# Replacements in a nanobody directed at a MoaD/ThiS family protein

The target was a MoaD/ThiS family protein from Nitrososphaerota.

Target sequence: MRVSLRFIPGSAAKLLGFSSLEVLDLPDRSSYGSLVKLLDERFKASSGSSGESILDHFMLLIGGEPILKKLDQEIDPREEVKVIMLALGG

Starting nanobody, numbered sequentially along the chain: QVQLVETGGGLVQTGGSLRLSCKASGRTSSIFAIGWFRQAPGKERDFVAKIYWESDYGTYADSVKGRFTISRDNASNMVYLLMNNLKPEDTAVYYCAARTGGGSSGTITAAYAYWGQGTQVTVSS

All structures and outcomes here reflect how a computer model saw the interface, and none was measured in a laboratory.

## The CDR3 loop

The first mutant put threonine in place of Ser104, a CDR3 residue that grazed the target's His57, Leu88 and Gly89. Predicted binding was unchanged. The threonine rested against the target's His57, but an extra methyl group apparently added little here, and the starting design remained the parent sequence.

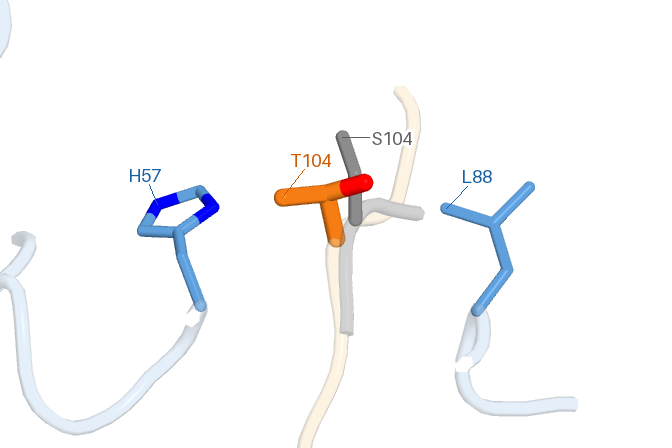
Threonine (orange) in place of Ser104 (gray), with the target's His57 and Leu88 in blue. The close-ups each come from a single predicted structure, whose polar contacts are dashed; some don't hold up in repeat predictions, and the text doesn't count them.

Next came threonine in place of Ile108, which lay against the target's loop residues Gly51 and Glu52. This mutant outperformed the parent in silico and became the new parent sequence. Thr108 made no lasting target contact, yet the nanobody's Tyr52 now met the target's Ser53, and the backbones of its Tyr60 and Asp62 hydrogen-bonded to the target's Gly51 and Ser50, respectively. The smaller side chain may have let that loop settle closer to the framework.

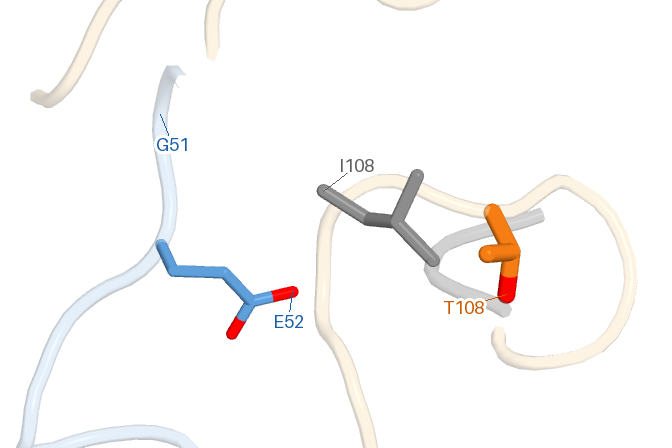
Threonine in place of Ile108, with the target's Gly51 and Glu52.

A double mutant carried serine in place of Gly103 and proline in place of Thr107. The glycine had shared a backbone hydrogen bond with the target's Asp56, while the threonine had contacted the target's Gly51 and Glu52, hydrogen-bonding to the latter. The modelled interface deteriorated sharply. Ser103 only brushed the target, Pro107 kept just its packing on Glu52, and the nanobody's Ser105 and Gly106 lost their hydrogen bonds to that glutamate. Both replacements restrict the backbone, so either could have distorted CDR3.

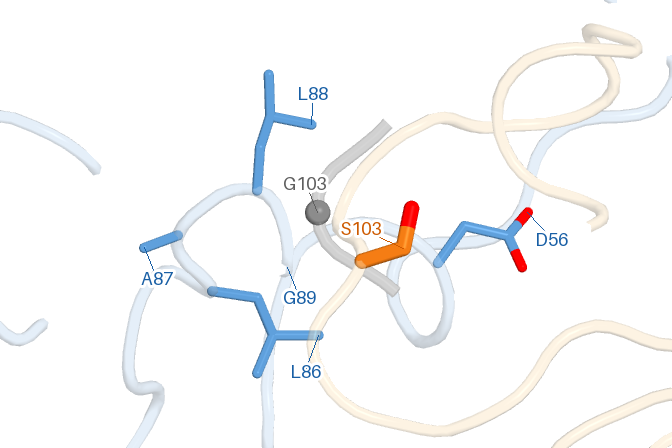
Serine in place of Gly103, with the target's Asp56, Leu86, Ala87, Leu88 and Gly89.

Lysine was then tried in place of Gly106, whose backbone hydrogen-bonded to the target's Glu52. It scored far below the parent sequence. Despite the nearby negative charge, the lysine found no stable partner. The nanobody's Ser104 gained a hydrogen bond to the target's His57, but contacts with the target's Ser50, Gly51 and Ser53 were lost. The loop probably needed glycine's small size or flexibility here.

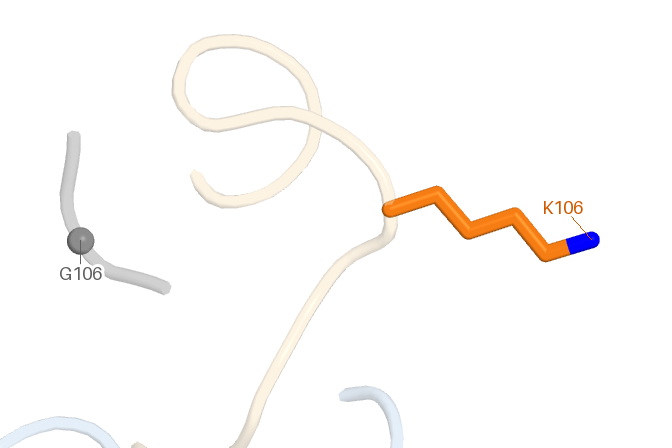
Lysine in place of Gly106, with the old binder laid onto the new pose and no target residue near enough to draw.

## CDR1 and CDR2

Another mutant combined asparagine in place of Phe32, in CDR1, with isoleucine in place of Thr59, in CDR2. The phenylalanine had skimmed the target's Leu55 and Asp56, and the threonine had sat against the target's Gly51, hydrogen-bonded to its backbone. Predicted binding was greatly reduced. Asn32 had no persistent contact, and Ile59 touched the target's Gly51 and Ser53 but had no hydroxyl to bond with. The nanobody's Tyr60 also lost its bond to Gly51, although its Arg99 reached the target's Asp56. Weaker backbone recognition was a plausible cause, but the two replacements could not be separated.

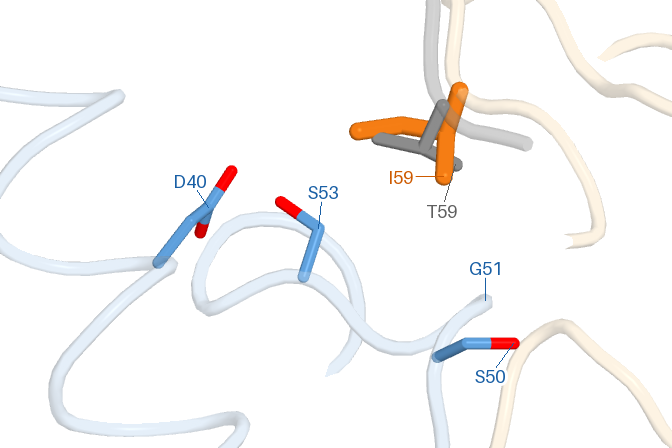
Isoleucine in place of Thr59, with the target's Asp40, Ser50, Gly51 and Ser53.

The following mutant had glycine in place of Ser55, a CDR2 residue in glancing contact with the target's Leu68 and Leu71. The modelled interface improved, and the glycine was carried forward. It hardly touched Leu68 itself, but the nanobody's Glu54 now leaned on that leucine, and its Gly102 formed a backbone hydrogen bond with the target's Gly89. The nanobody's Tyr57 lost contact with Leu71. A more flexible turn may have allowed the binder to seat better.

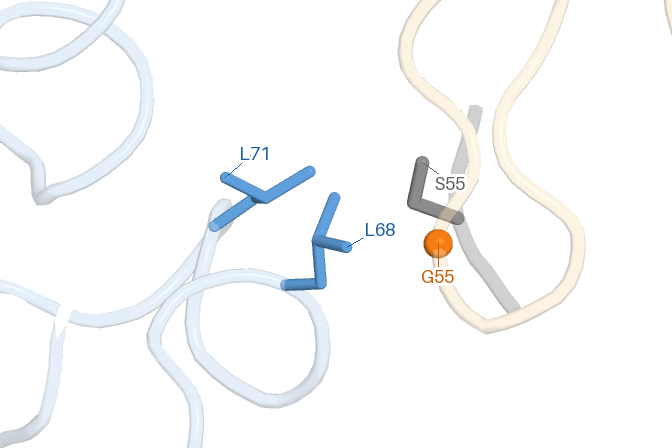
Glycine in place of Ser55, with the target's Leu68 and Leu71.

Asparagine was tested in place of the nanobody's Tyr52, which lay across the target's Ser53, Leu55, Asp56 and Leu68 and hydrogen-bonded to Asp56. The mutant underperformed badly in silico, and no reliable binding arrangement emerged. Asparagine can form hydrogen bonds, but was presumably too small and polar to cover the leucines.

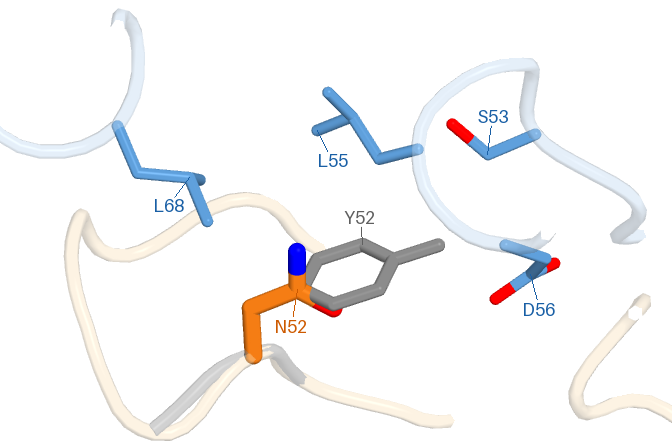
Asparagine in place of Tyr52, laid onto the parent's pose, with the target's Ser53, Leu55, Asp56 and Leu68.

Lysine in place of the same Tyr52 set a long, positive side chain where the ring had met the target's Asp56 and leucines. This too scored far below the parent sequence, and the model could not place the nanobody with confidence. Any attraction to Asp56 seemingly failed to make up for the missing flat, nonpolar surface.

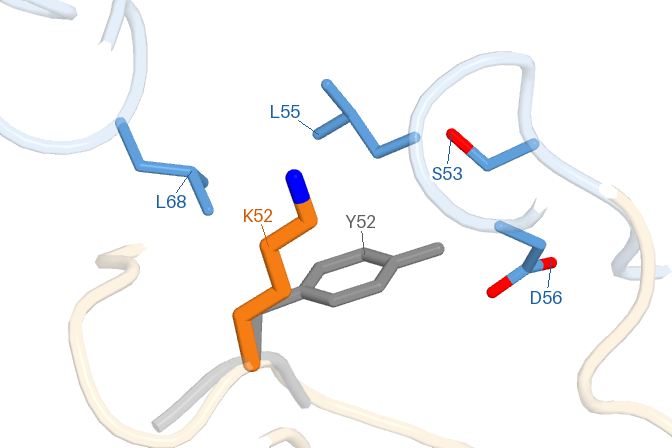
Lysine in place of Tyr52, laid onto the parent's pose, with the target's Ser53, Leu55, Asp56 and Leu68.

## CDR3 beside the target's Glu52 and His57

One mutant put histidine in place of Thr107, which contacted the target's Gly51 and Glu52 and hydrogen-bonded to the glutamate. Predicted binding was reduced. The histidine kept both packing and a hydrogen bond with Glu52, but the nanobody's Thr59 and Tyr60 lost contacts with Gly51, and its Asp62 lost a salt bridge to the target's Lys44. The rigid ring may have nudged the target away from the framework.

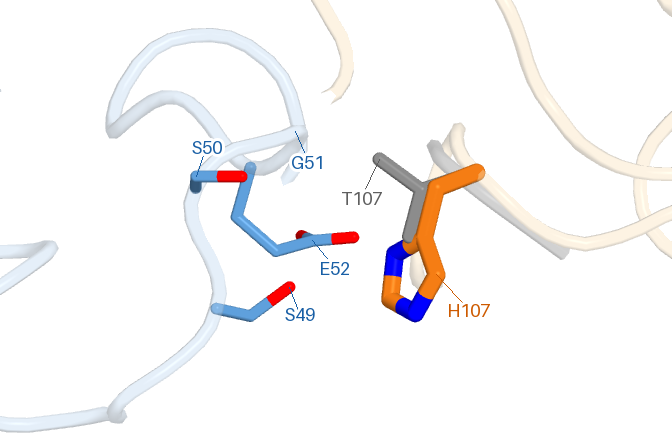
Histidine in place of Thr107, with the target's Ser49, Ser50, Gly51 and Glu52.

Threonine in place of Ser104 was tried again in the current parent sequence, where the serine lightly touched the target's Asp56, His57 and Leu88. It scored level with the parent and was not kept. The threonine only grazed those residues and the target's Gly89, again suggesting a peripheral position.

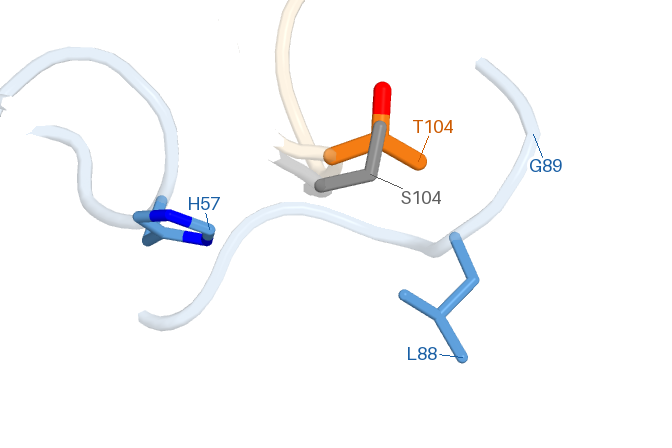
Threonine in place of Ser104, with the target's His57, Leu88 and Gly89.

## CDR2 around the target's Asp56

Serine in place of Tyr52 exchanged the ring that spanned the target's Ser53, Leu55, Asp56 and Leu68 for a short hydroxyl-bearing side chain. The replacement was expected to hurt severely, and it yielded no trustworthy model of the complex. A hydroxyl without the ring apparently could not fill this site.

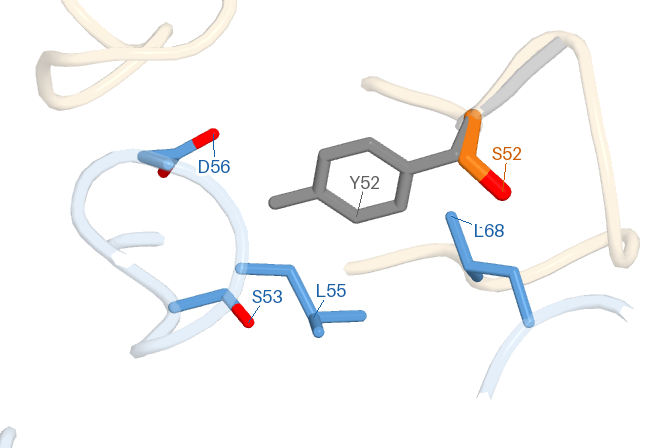
Serine in place of Tyr52, laid onto the parent's pose, with the target's Ser53, Leu55, Asp56 and Leu68.

Leucine was next put in place of the nanobody's Lys50, which formed a salt bridge with the target's Asp56 and a hydrogen bond to the backbone of its Gly51. The modelled interface deteriorated greatly. Leu50 made neither bond and scarcely reached Asp56, while the nanobody's Phe47, Tyr52 and Glu54 lost their packing on the target's Gly51, Ser53 and Leu68, respectively. The lysine's charged tip had probably anchored the surrounding contacts.

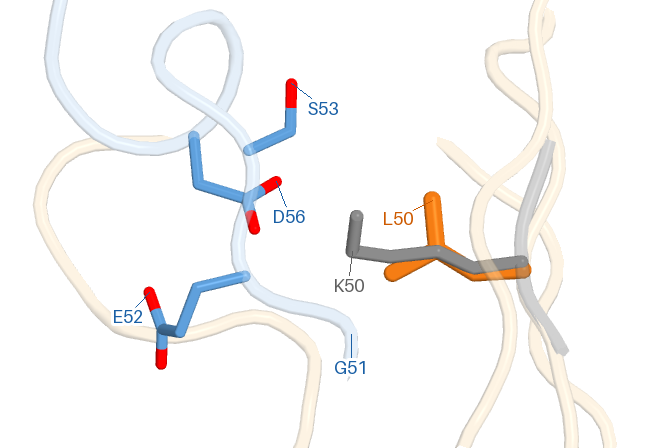
Leucine in place of Lys50, with the target's Gly51, Glu52, Ser53 and Asp56.

Glutamate in place of Lys50 reversed the charge of the residue linking the target's Gly51 and Asp56. Predicted binding fell far below that of the parent sequence, with no dependable placement of the nanobody. Glutamate could supply neither of the lysine's bonds and would likely repel Asp56.

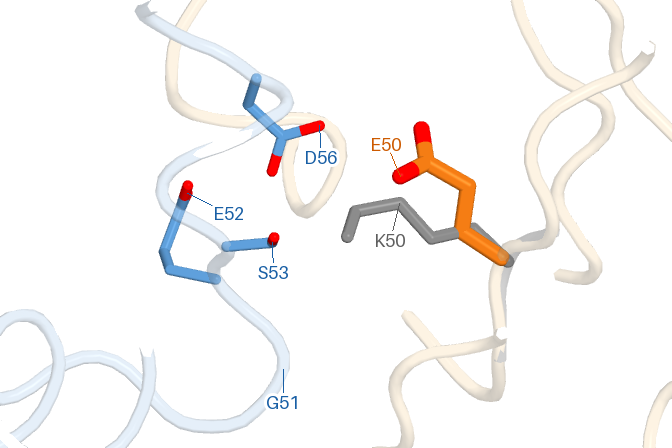
Glutamate in place of Lys50, laid onto the parent's pose, with the target's Gly51, Glu52, Ser53 and Asp56.

## The target's Gly51 loop and neighbouring helices

A further mutant had leucine in place of Thr107, the CDR3 residue resting on the target's Gly51 and Glu52 and hydrogen-bonded to the latter. It performed about as well as the parent in silico and was not adopted. Leucine kept contact with both residues without the hydrogen bond. Since histidine had kept such a bond and still scored lower, fit seemed to matter more here than hydrogen bonding.

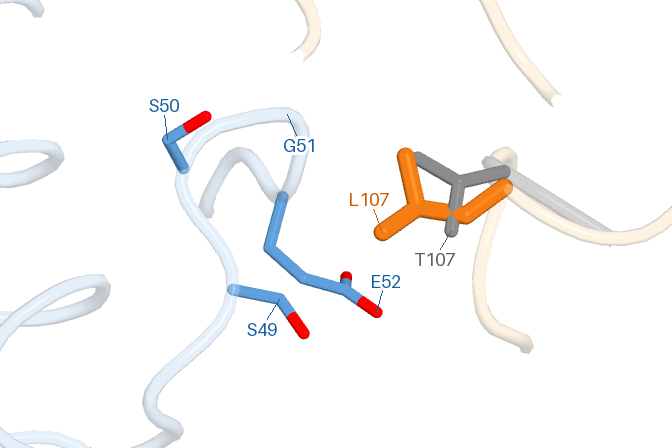
Leucine in place of Thr107, with the target's Ser49, Ser50, Gly51 and Glu52.

Histidine was tried in place of the nanobody's Tyr57, which lay against the target's helical Val36, Lys37, Asp40 and Leu55 and hydrogen-bonded to Asp40. Predicted binding was essentially unchanged, so the tyrosine stayed. The smaller ring no longer packed against Lys37 or Asp40, but retained the hydrogen bond and the contacts with Val36 and Leu55, which were perhaps the ones that mattered.

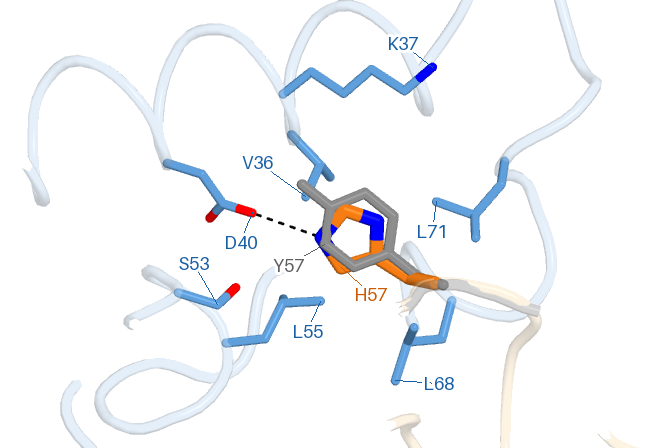
Histidine in place of Tyr57, with the target's Val36, Lys37, Asp40, Ser53, Leu55, Leu68 and Leu71.

Phenylalanine in place of Tyr52 was paired with leucine in place of Glu54. The tyrosine had covered the target's Ser53, Leu55, Asp56 and Leu68, with a hydrogen bond to Asp56, and the glutamate had touched Leu68 and formed a salt bridge with the target's Lys69. This mutant scored above the parent sequence and replaced it. Phe52 preserved the ring's packing without the hydrogen bond, while Leu54 nestled against the target's Pro66, Leu68 and Lys69. Broader nonpolar contact may have outweighed the lost polar bonds, though neither replacement was tested alone.

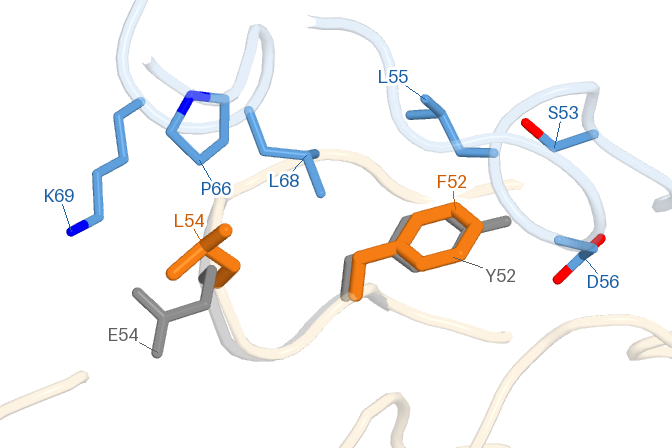
Phenylalanine in place of Tyr52 and leucine in place of Glu54, with the target's Ser53, Leu55, Asp56, Pro66, Leu68 and Lys69.

Tyrosine in place of Phe52 was then combined with leucine in place of Gly101, in CDR3. The phenylalanine had spanned the target's Ser53, Leu55, Asp56 and Leu68, whereas the glycine had no consistent contact. The mutant scored on a par with the parent sequence, which was retained. Tyr52 regained its hydrogen bond to Asp56, and Leu101 met the target's Gly89. This suggested that either ring would serve and that Leu54 drove the previous gain, although Leu101 could have masked a difference.

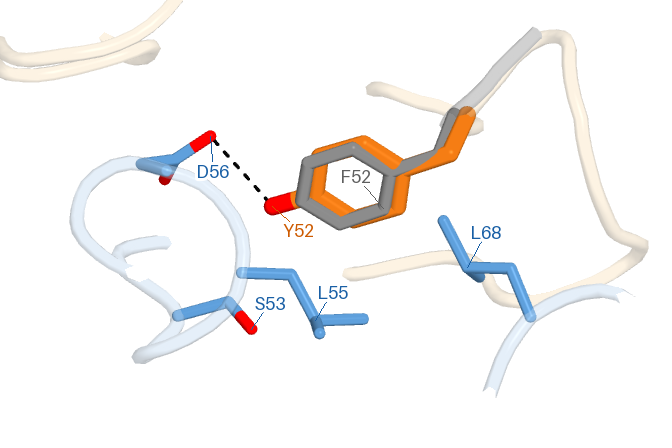
Tyrosine in place of Phe52, with the target's Ser53, Leu55, Asp56 and Leu68.

## What the target wanted from a binder

The best design carried phenylalanine in place of Tyr52, leucine in place of Glu54, glycine in place of Ser55 and threonine in place of Ile108. It scored far above the starting nanobody, and its interface was modelled with confidence.

Final sequence: QVQLVETGGGLVQTGGSLRLSCKASGRTSSIFAIGWFRQAPGKERDFVAKIFWLGDYGTYADSVKGRFTISRDNASNMVYLLMNNLKPEDTAVYYCAARTGGGSSGTTTAAYAYWGQGTQVTVSS

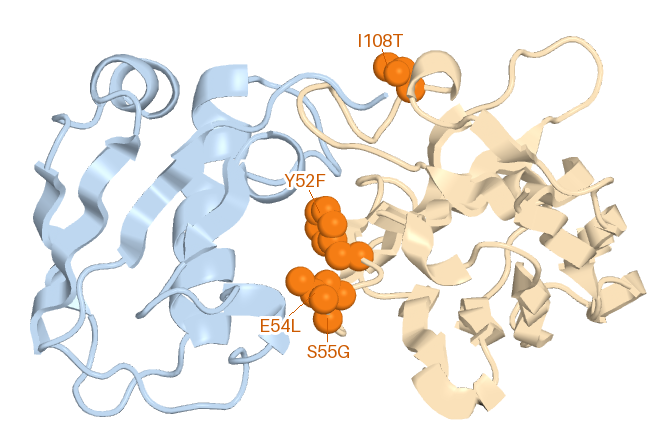
The whole final complex, with the target in pale blue, the nanobody in pale orange and the side chains that differ from the start as orange spheres.

The predictions favored a CDR2 with lysine at position 50, bridging the target's Asp56 and Gly51 backbone, and an aromatic ring at 52, covering the target's Leu55 and Leu68. Alongside that ring, they favored leucine at 54 against the target's Pro66, Leu68 and Lys69, with glycine at 55. Position 57 accepted tyrosine or histidine, each able to bond to the target's Asp40.

They also favored a close approach to the target's loop from Ser50 to Ser53. The nanobody's Thr59, Tyr60 and Asp62 held its backbone, while Ser105, Gly106 and Thr107 bonded to the target's Glu52. Threonine suited position 108 better than isoleucine, position 107 tolerated leucine, and serine and threonine were interchangeable at 104.

The replacements to avoid, by these predictions, were nonpolar or acidic residues at 50, polar non-aromatic residues at 52, lysine at 106 and histidine at 107. Serine at 103 with proline at 107, and asparagine at 32 with isoleucine at 59, were disfavored as pairs, with their individual effects unresolved.